# Minibinder swaps against a luciferase-like domain-containing protein

The target was a luciferase-like domain-containing protein from Mycobacteriaceae.

Target sequence: MSPELLRLSEQHITGSGETVLGPFAPAGGGQSYIDVARDLGASYFDIGDAWNAATPTQQLAANQHVLDIAISNRDTIRLSVPYYEIRPDTFTGAELRYIQEHGYRRIDDTTFVPQN

Starting binder sequence: QNEIDRSLEEVLNENSPQFQYTYASFKESKWYDSIKDDFSEEEILEIFKRLLRKYFLKTPFYDLDSFLEVVEEYKQ

Computed backbone of the complex, before any changes:
Amino acid sequence: MSPELLRLSEQHITGSGETVLGPFAPAGGGQSYIDVARDLGASYFDIGDAWNAATPTQQLAANQHVLDIAISNRDTIRLSVPYYEIRPDTFTGAELRYIQEHGYRRIDDTTFVPQN
Amino acid sequence: QNEIDRSLEEVLNENSPQFQYTYASFKESKWYDSIKDDFSEEEILEIFKRLLRKYFLKTPFYDLDSFLEVVEEYKQ
């Protein structure tokens, strides 16, 4: 991953102990995951216009970098919508598979925590 | 626009950036590793599409057991 993508991926990491995932434009018309994260003072992934310039592989690498930091810090993962509103064919769906593969478990409709 | 408005045909479109992203993510996963020696790449792509189809309007899959259920259905 390029130094610029690395810098952009890290720009919204707050160190609060929480990271928010979710859709940018939820189907029900609620808040973006970005707005939820800002309200909580939580970390979130957003690389702005660089997203549209990136290939899917670059997008994935940048996104997983933020998830790896959250996992390493043992952040609580908050969802901006309930888990059952997140389809597996979406960017958020791929994130949920990834964190569960790295030891996270769901404790309620909007919350994942590290196992142990 | 949003994920609810996408048709099943659009969800399964291999050429879309979203499909390419999610399939790339899947191919880096332990789920892919668990079956990569048992199936051809063409079969694995079809298994992944069946997974997406099965959970298109249902509670999303987030565990290995749900994935392995789709693999067993594919073998039938």

Nothing was measured in the lab, and every structure and outcome here is a computed prediction.

## Trial 1: R6E+Y21W+F61P

Binder Tyr21, in helix 2, packed against target Trp51, Gln59, Leu60 and Phe91 and hydrogen-bonded to Asn63. The binder's loop residues Arg6 and Phe61 had no stable contacts.

According to the structural model, the swaps greatly decreased binding, so the starting design remained the current lead. The variant could not be placed reliably. Tryptophan is bulkier than tyrosine and lacks its hydroxyl, which may have spoiled the fit, though the other swaps could also have contributed.

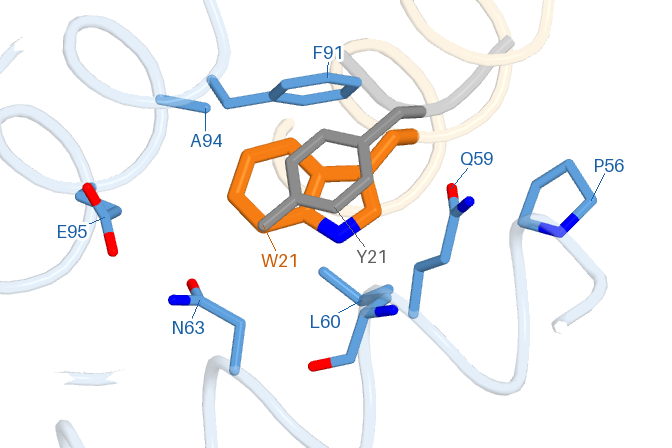
Y21W near target Leu60, Asn63 and Phe91, with the old side chain gray, the new one orange and target residues blue. Dashes in these pictures mark polar contacts in a single prediction; the text goes by what most predictions agree on, which may be fewer bonds.

## Trial 2: N2T+V11F+F26R

Binder Val11, in helix 1, rested on target Asp89. Loop residue Asn2 grazed target Ala27, and Phe26, in helix 2, grazed target Arg97.

With these swaps, the predicted verdict was a large impairment, and the binding position was uncertain. Phenylalanine may have crowded target Asp89, or the new arginine may have repelled target Arg97.

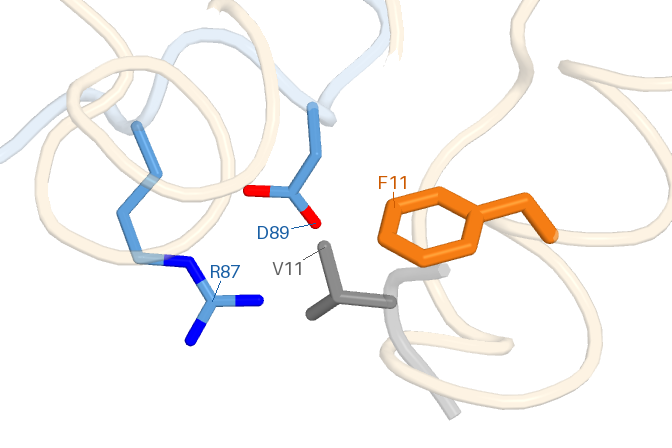
V11F beside target Arg87 and Asp89, overlaid on the current lead's pose.

## Trial 3: S29N+T59S+F61Y

All three swaps fell in binder loops. Ser29 brushed target Arg97 and Glu101, Thr59 brushed target Tyr84, and Phe61 had no lasting partner.

Relative to the current lead, the variant was predicted to bind far worse. No dependable pose emerged, and the faint original contacts did not explain so large a loss from such modest chemical changes.

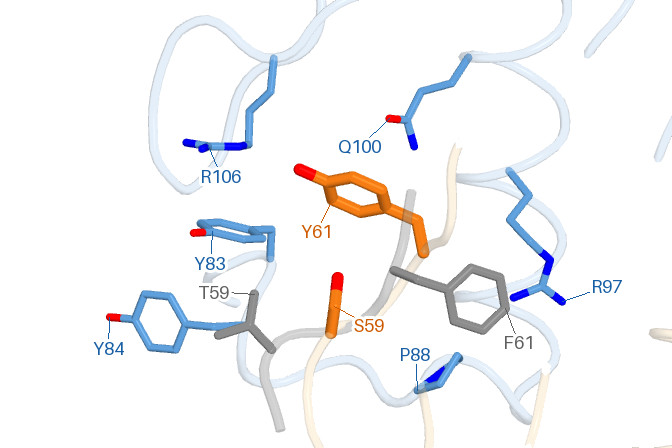
F61Y and T59S near target Tyr83, Tyr84 and Pro88.

## Trial 4: I4V+Q18M+Y21E

Binder Gln18, in helix 2, hydrogen-bonded to the backbone of target Asp89 and packed on Asp89, Thr90 and Phe91. Tyr21 lay against target Trp51, Leu60 and Phe91, while loop residue Ile4 only skimmed target Arg87.

The model indicated a sharp decrease in binding and gave no trustworthy placement. Methionine cannot donate glutamine's side-chain hydrogen bond, and glutamate would bring a charge to a largely nonpolar patch. Either could have mattered.

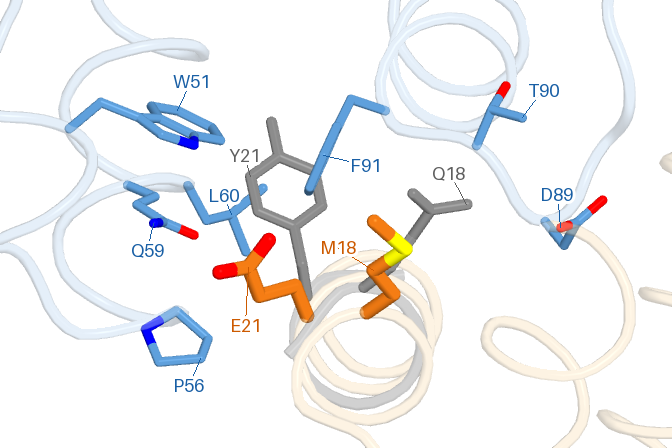
Y21E and Q18M near target Trp51, Asp89 and Phe91, overlaid on the current lead's pose.

## Trial 5: Q18D+Y21W+T22M

These swaps all sat in binder helix 2. Gln18 and Thr22 both packed on target Asp89 and Thr90, and Tyr21 hydrogen-bonded to target Asn63.

The computed verdict was impaired binding, with the pose unresolved. Aspartate would set a negative charge near target Asp89, while the larger residues at binder positions 21 and 22 may have crowded the same face.

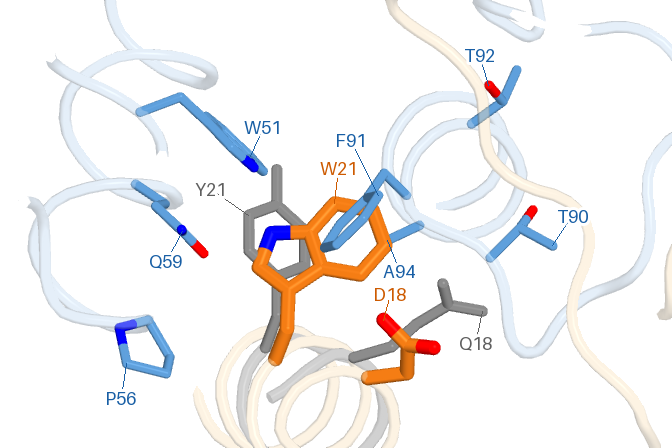
Y21W and Q18D near target Trp51, Thr90 and Phe91, overlaid on the current lead's pose.

## Trial 6: A24G+F26E

In binder helix 2, Ala24 lightly touched target Leu60, and Phe26 lightly touched target Arg97.

Compared with the current lead, the pair was expected to bind much worse, and it found no convincing position. Glycine tends to loosen helices, and Phe26 may have supported the binder's own fold. Neither explanation was tested separately.

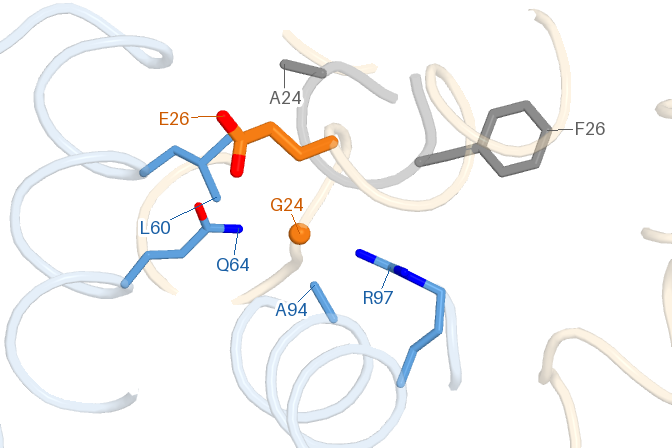
A24G and F26E near target Leu60 and Arg97, overlaid on the current lead's pose.

## Trial 7: V11A+E28R+K30Q

Binder Lys30, in helix 3, packed on target Glu101 and hydrogen-bonded to it through the backbone. Glu28, in helix 2, grazed target Leu60 and Gln64, and Val11 rested on target Asp89.

According to the model, these swaps decreased binding. The new contacts could not be established. Losing a positive charge near target Glu101 or reversing the charge at binder position 28 were both plausible causes.

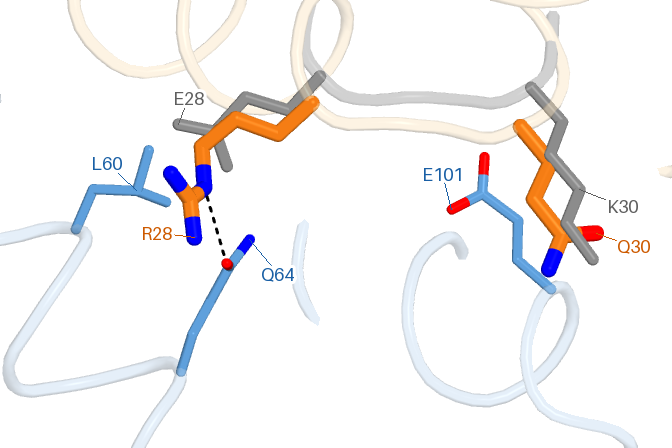
E28R and K30Q near target Leu60, Gln64 and Glu101.

## Trial 8: E3Y+F26L

Binder Glu3, in the N-terminal loop, packed on target Thr90 and made a backbone hydrogen bond with Arg87. Phe26 made only glancing contact with target Arg97.

Introducing the pair brought a severe predicted impairment and an unreliable pose. Tyrosine removed an acidic group near target Arg87. Positive, negative and aliphatic replacements for binder Phe26 had now all accompanied large losses, hinting at a structural role for its ring.

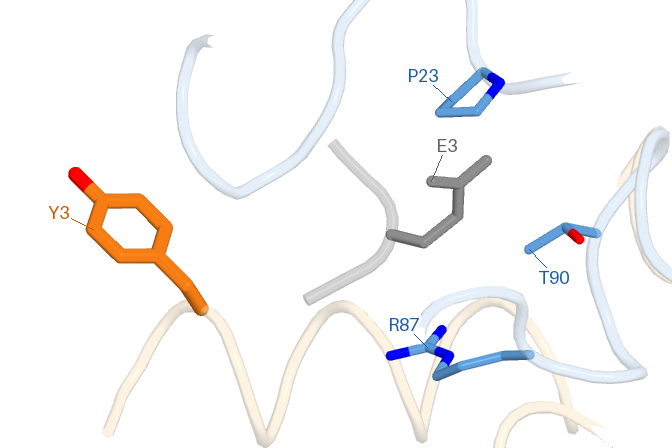
E3Y near target Pro23, Arg87 and Thr90, overlaid on the current lead's pose.

## Trial 9: R6H+K30R+F61D

Binder Lys30 lay against target Glu101, while Arg6 and Phe61 had no consistent partners on the target.

Against the current lead, this variant was predicted to bind worse, and its placement was doubtful. K30R kept the positive charge, so charge loss there could not be the cause. Trading an aromatic ring for aspartate was the more drastic change, but the contacts offered no explanation.

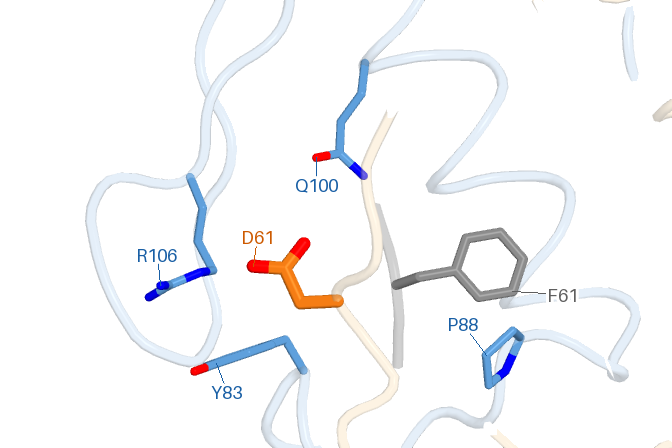
F61D near target Tyr83, Pro88 and Arg106.

## Trial 10: V11P+Y21V+L52I

Binder Leu52, in helix 4, packed on target Pro88 and Asp89. Val11 also met target Asp89, and Tyr21 spanned target Trp51, Leu60 and Phe91.

In the model, the swaps reduced binding and left no well-defined complex. Proline could have disrupted binder helix 1, and valine has neither the reach nor the hydroxyl of Tyr21.

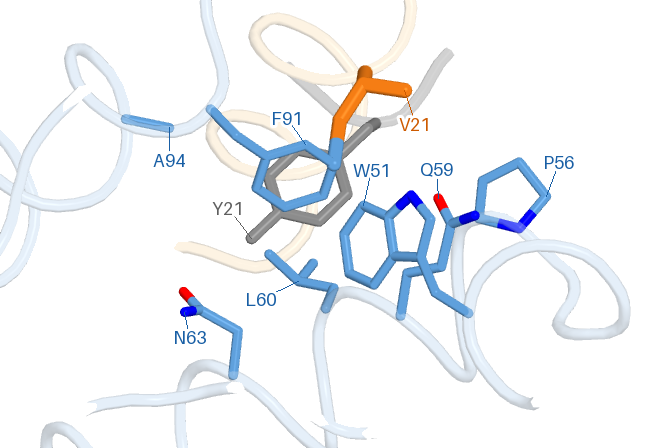
Y21V near target Trp51, Leu60, Asn63 and Phe91.

## Trial 11: S25D+Y62Q

Binder Ser25, in helix 2, packed on target Leu60 and hydrogen-bonded to Arg97 through both side chain and backbone. Loop residue Tyr62 brushed target Gly93 and Arg97.

The predicted result was a major impairment, without a credible pose. Aspartate might seem a natural partner for target Arg97, but its charge may have suited the neighbouring Leu60 poorly. The share due to Y62Q was unknown.

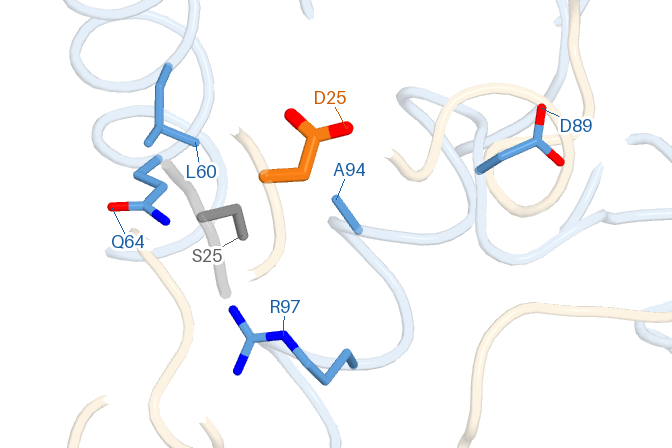
S25D near target Leu60 and Arg97, overlaid on the current lead's pose.

## Trial 12: E3K+R6A+Y21I

Binder Glu3 touched target Arg87 and Thr90, Arg6 had no regular contact, and Tyr21 packed beside its hydrogen-bond partner, target Asn63.

Relative to the current lead, modelled binding was weaker, and the binder's position was unsettled. Lysine may have repelled target Arg87. Isoleucine, like valine, offered nonpolar bulk without tyrosine's ring or hydrogen bond.

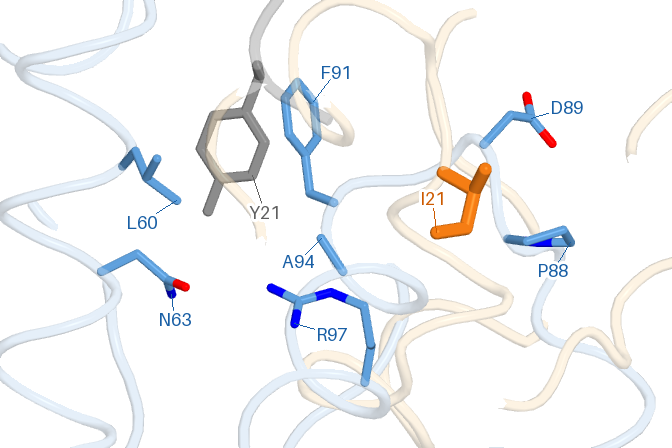
Y21I near target Leu60, Asn63 and Phe91, overlaid on the current lead's pose.

## Trial 13: V11F+F56L+Y62E

Binder Phe56, in the loop after helix 4, packed on target Arg87. Val11 sat on target Asp89, and Tyr62 skimmed target Gly93 and Arg97.

The structural model showed decreased binding, with no pose firm enough to interpret. Leucine gave up an aromatic face of the kind that stacks well against arginine, and V11F may again have added too much bulk.

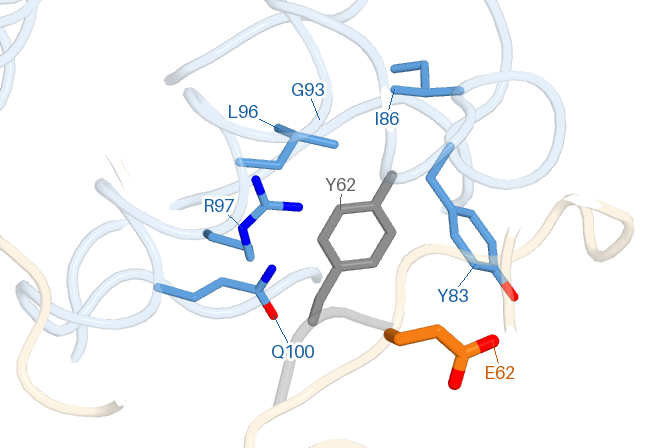
Y62E near target Gly93, Leu96 and Arg97.

## Trial 14: S29N+P60H

Both positions lay in binder loops. Pro60 packed on target Tyr84, and Ser29 grazed target Arg97 and Glu101.

With this pair introduced, binding was computed to suffer, and the placement was uncertain. Proline restrains a loop and sits well against aromatic rings, so its loss may have mattered. However, S29N had also appeared in an earlier losing variant.

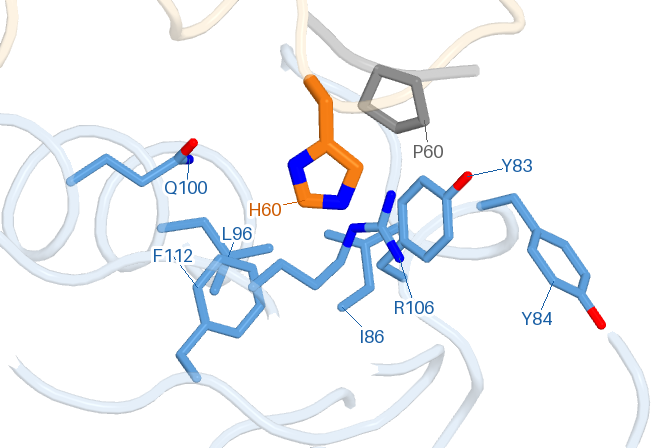
P60H near target Tyr83, Tyr84 and Leu96.

## Trial 15: N2I+P60F+F61L

Binder Pro60 rested on target Tyr84, its neighbour Phe61 had no persistent contact, and Asn2 lightly touched target Ala27.

The variant was expected to bind far worse than the current lead and could not be positioned reliably. As with histidine, phenylalanine at binder position 60 may have loosened the loop, although the accompanying swaps left the cause open.

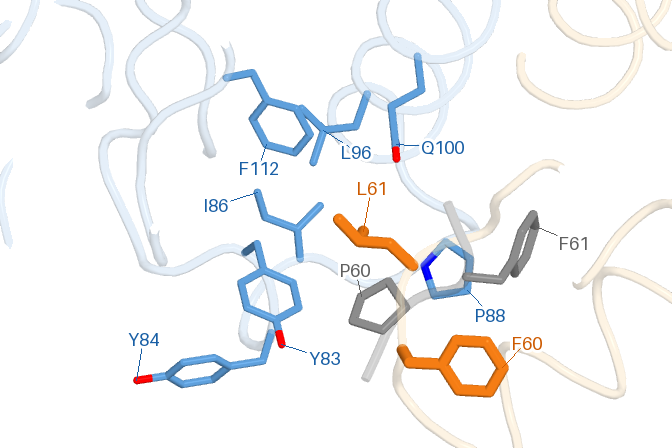
F61L and P60F near target Tyr83, Tyr84 and Pro88.

## Trial 16: E3Q+Y21E+Y62R

Binder Glu3 met target Arg87 and Thr90, Tyr21 covered the patch around target Leu60 and Phe91, and Tyr62 brushed target Gly93 and Arg97.

According to the model, binding fell steeply, and no reliable complex formed. Y21E again put charge on a nonpolar surface. The other swaps made the binder more positive near target Arg87 and Arg97, which may have added to the loss.

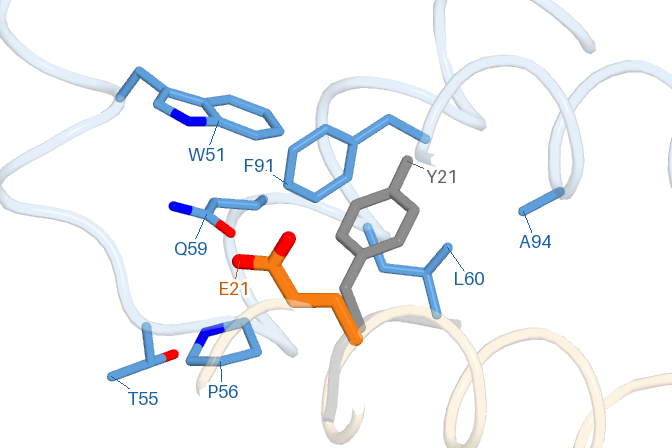
Y21E near target Trp51, Leu60 and Phe91, overlaid on the current lead's pose.

## Trial 17: E3D+F56Y+Y62P

These swaps all fell in binder loops. Glu3 contacted target Arg87 and Thr90, Phe56 packed on target Arg87, and Tyr62 grazed target Gly93 and Arg97.

The predicted verdict was a large improvement, and the variant became the current lead, carrying all three swaps forward. Binder Pro62 packed on target Pro88, whereas Asp3 only brushed target Ala25 and Tyr56 had no stable contact. Elsewhere, binder Thr59 gained packing on target Tyr84, Pro60 gained packing on target Tyr83, and Glu28 formed a hydrogen bond to target Gln64.

Proline may have stiffened the binder loop in a shape that suited this surface, which glutamine, glutamate and arginine would not have done. Asp3 also kept the negative charge that earlier replacements had removed. No swap was tried alone, so none could take the credit.

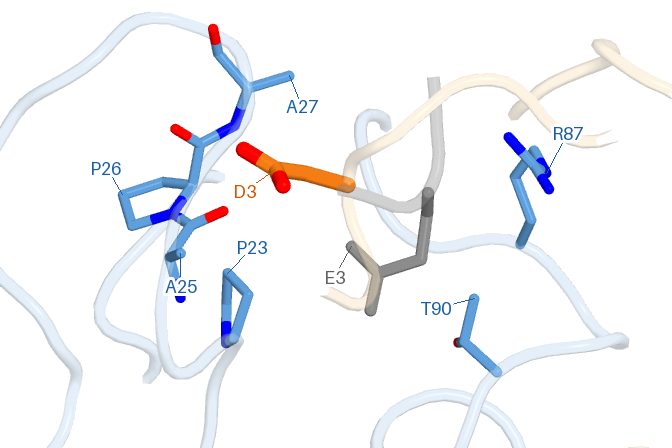
E3D near target Pro23, Ala25, Arg87 and Thr90.

## Trial 18: R6L+V11A

In the current lead, binder loop residue Arg6 formed a salt bridge with target Asp89, and Val11 packed on that same aspartate.

Relative to that lead, the pair was predicted to bind far better, and both swaps were kept. Binder Ala11 still packed on target Asp89, while Leu6 lost the salt bridge and just grazed target Arg87. Binder Gln1, Gln18 and Tyr21 gained packing on target Glu95, Thr90 and Ala94, respectively. Binder Ser25 lost its backbone hydrogen bond to target Arg97, and Glu28 lost its bond to target Gln64.

The smaller side chains may have let the binder's N-terminal region settle closer. However, V11A and other replacements of Arg6 had appeared in losing variants, so any benefit probably depended on the surrounding sequence.

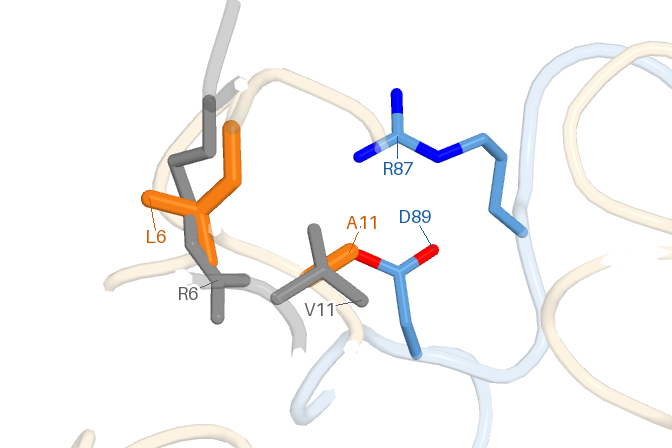
V11A and R6L beside target Arg87 and Asp89.

## The resulting design

The best design overall came from trial 18 and carried E3D+R6L+V11A+F56Y+Y62P. It was predicted to bind far better than the start, with a confidently modelled interface.

Final binder sequence: QNDIDLSLEEALNENSPQFQYTYASFKESKWYDSIKDDFSEEEILEIFKRLLRKYYLKTPFPDLDSFLEVVEEYKQ

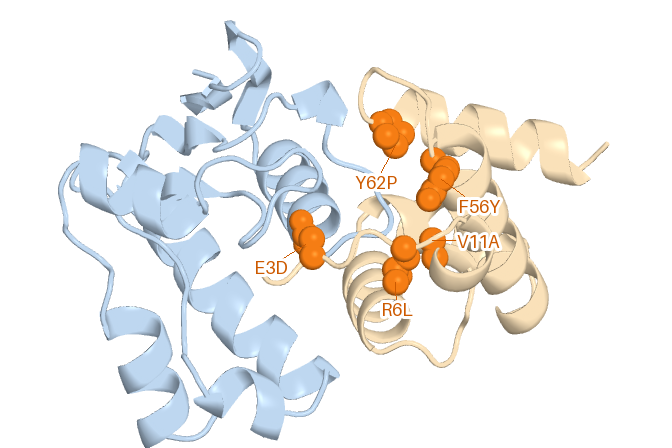
The whole final complex, with the target pale blue, the binder pale orange and side chains that differ from the start as orange spheres.

## What the predictions favored

Binder helix 2 carried the core of the interface. The predictions favored tyrosine at position 21, packing on target Trp51, Gln59, Leu60, Phe91 and Ala94 and hydrogen-bonding to Asn63. Around it, they favored keeping Gln18 to bond with the target Asp89 backbone, Thr22 against target Thr90, and a small, neutral Ser25 between target Leu60 and Arg97. Binder Lys30 and Trp31 extended the interface to target Glu101 and Arg97, respectively.

At the binder's N-terminus, the favored design used short acidic side chains. In the final model, Asp3 hydrogen-bonded to target Phe91 and Thr92, and Asp5 formed a salt bridge with target Arg87. Binder Gln1 bonded to target Gly22, Phe24 and Glu95, while a small Ala11 sufficed against target Asp89.

The target's stretch from Tyr83 to Pro88 was best matched by rings and nonpolar packing. Binder Leu52, Tyr55 and Pro62 met target Pro88, Tyr56 lay on target Arg87, and Thr59 and Pro60 met target Tyr84 and Tyr83. Binder Phe61, initially without stable contacts, packed among target Ile86, Arg87, Pro88, Gly93, Leu96 and Arg97.

The predictions argued against replacing binder Tyr21, Phe26, Pro60 or Phe61, removing the acid at position 3, or putting bulk or proline at position 11. They also disfavored aspartate at position 25 and long polar side chains at position 62. Because every trial combined swaps, these preferences remained inferences about individual positions.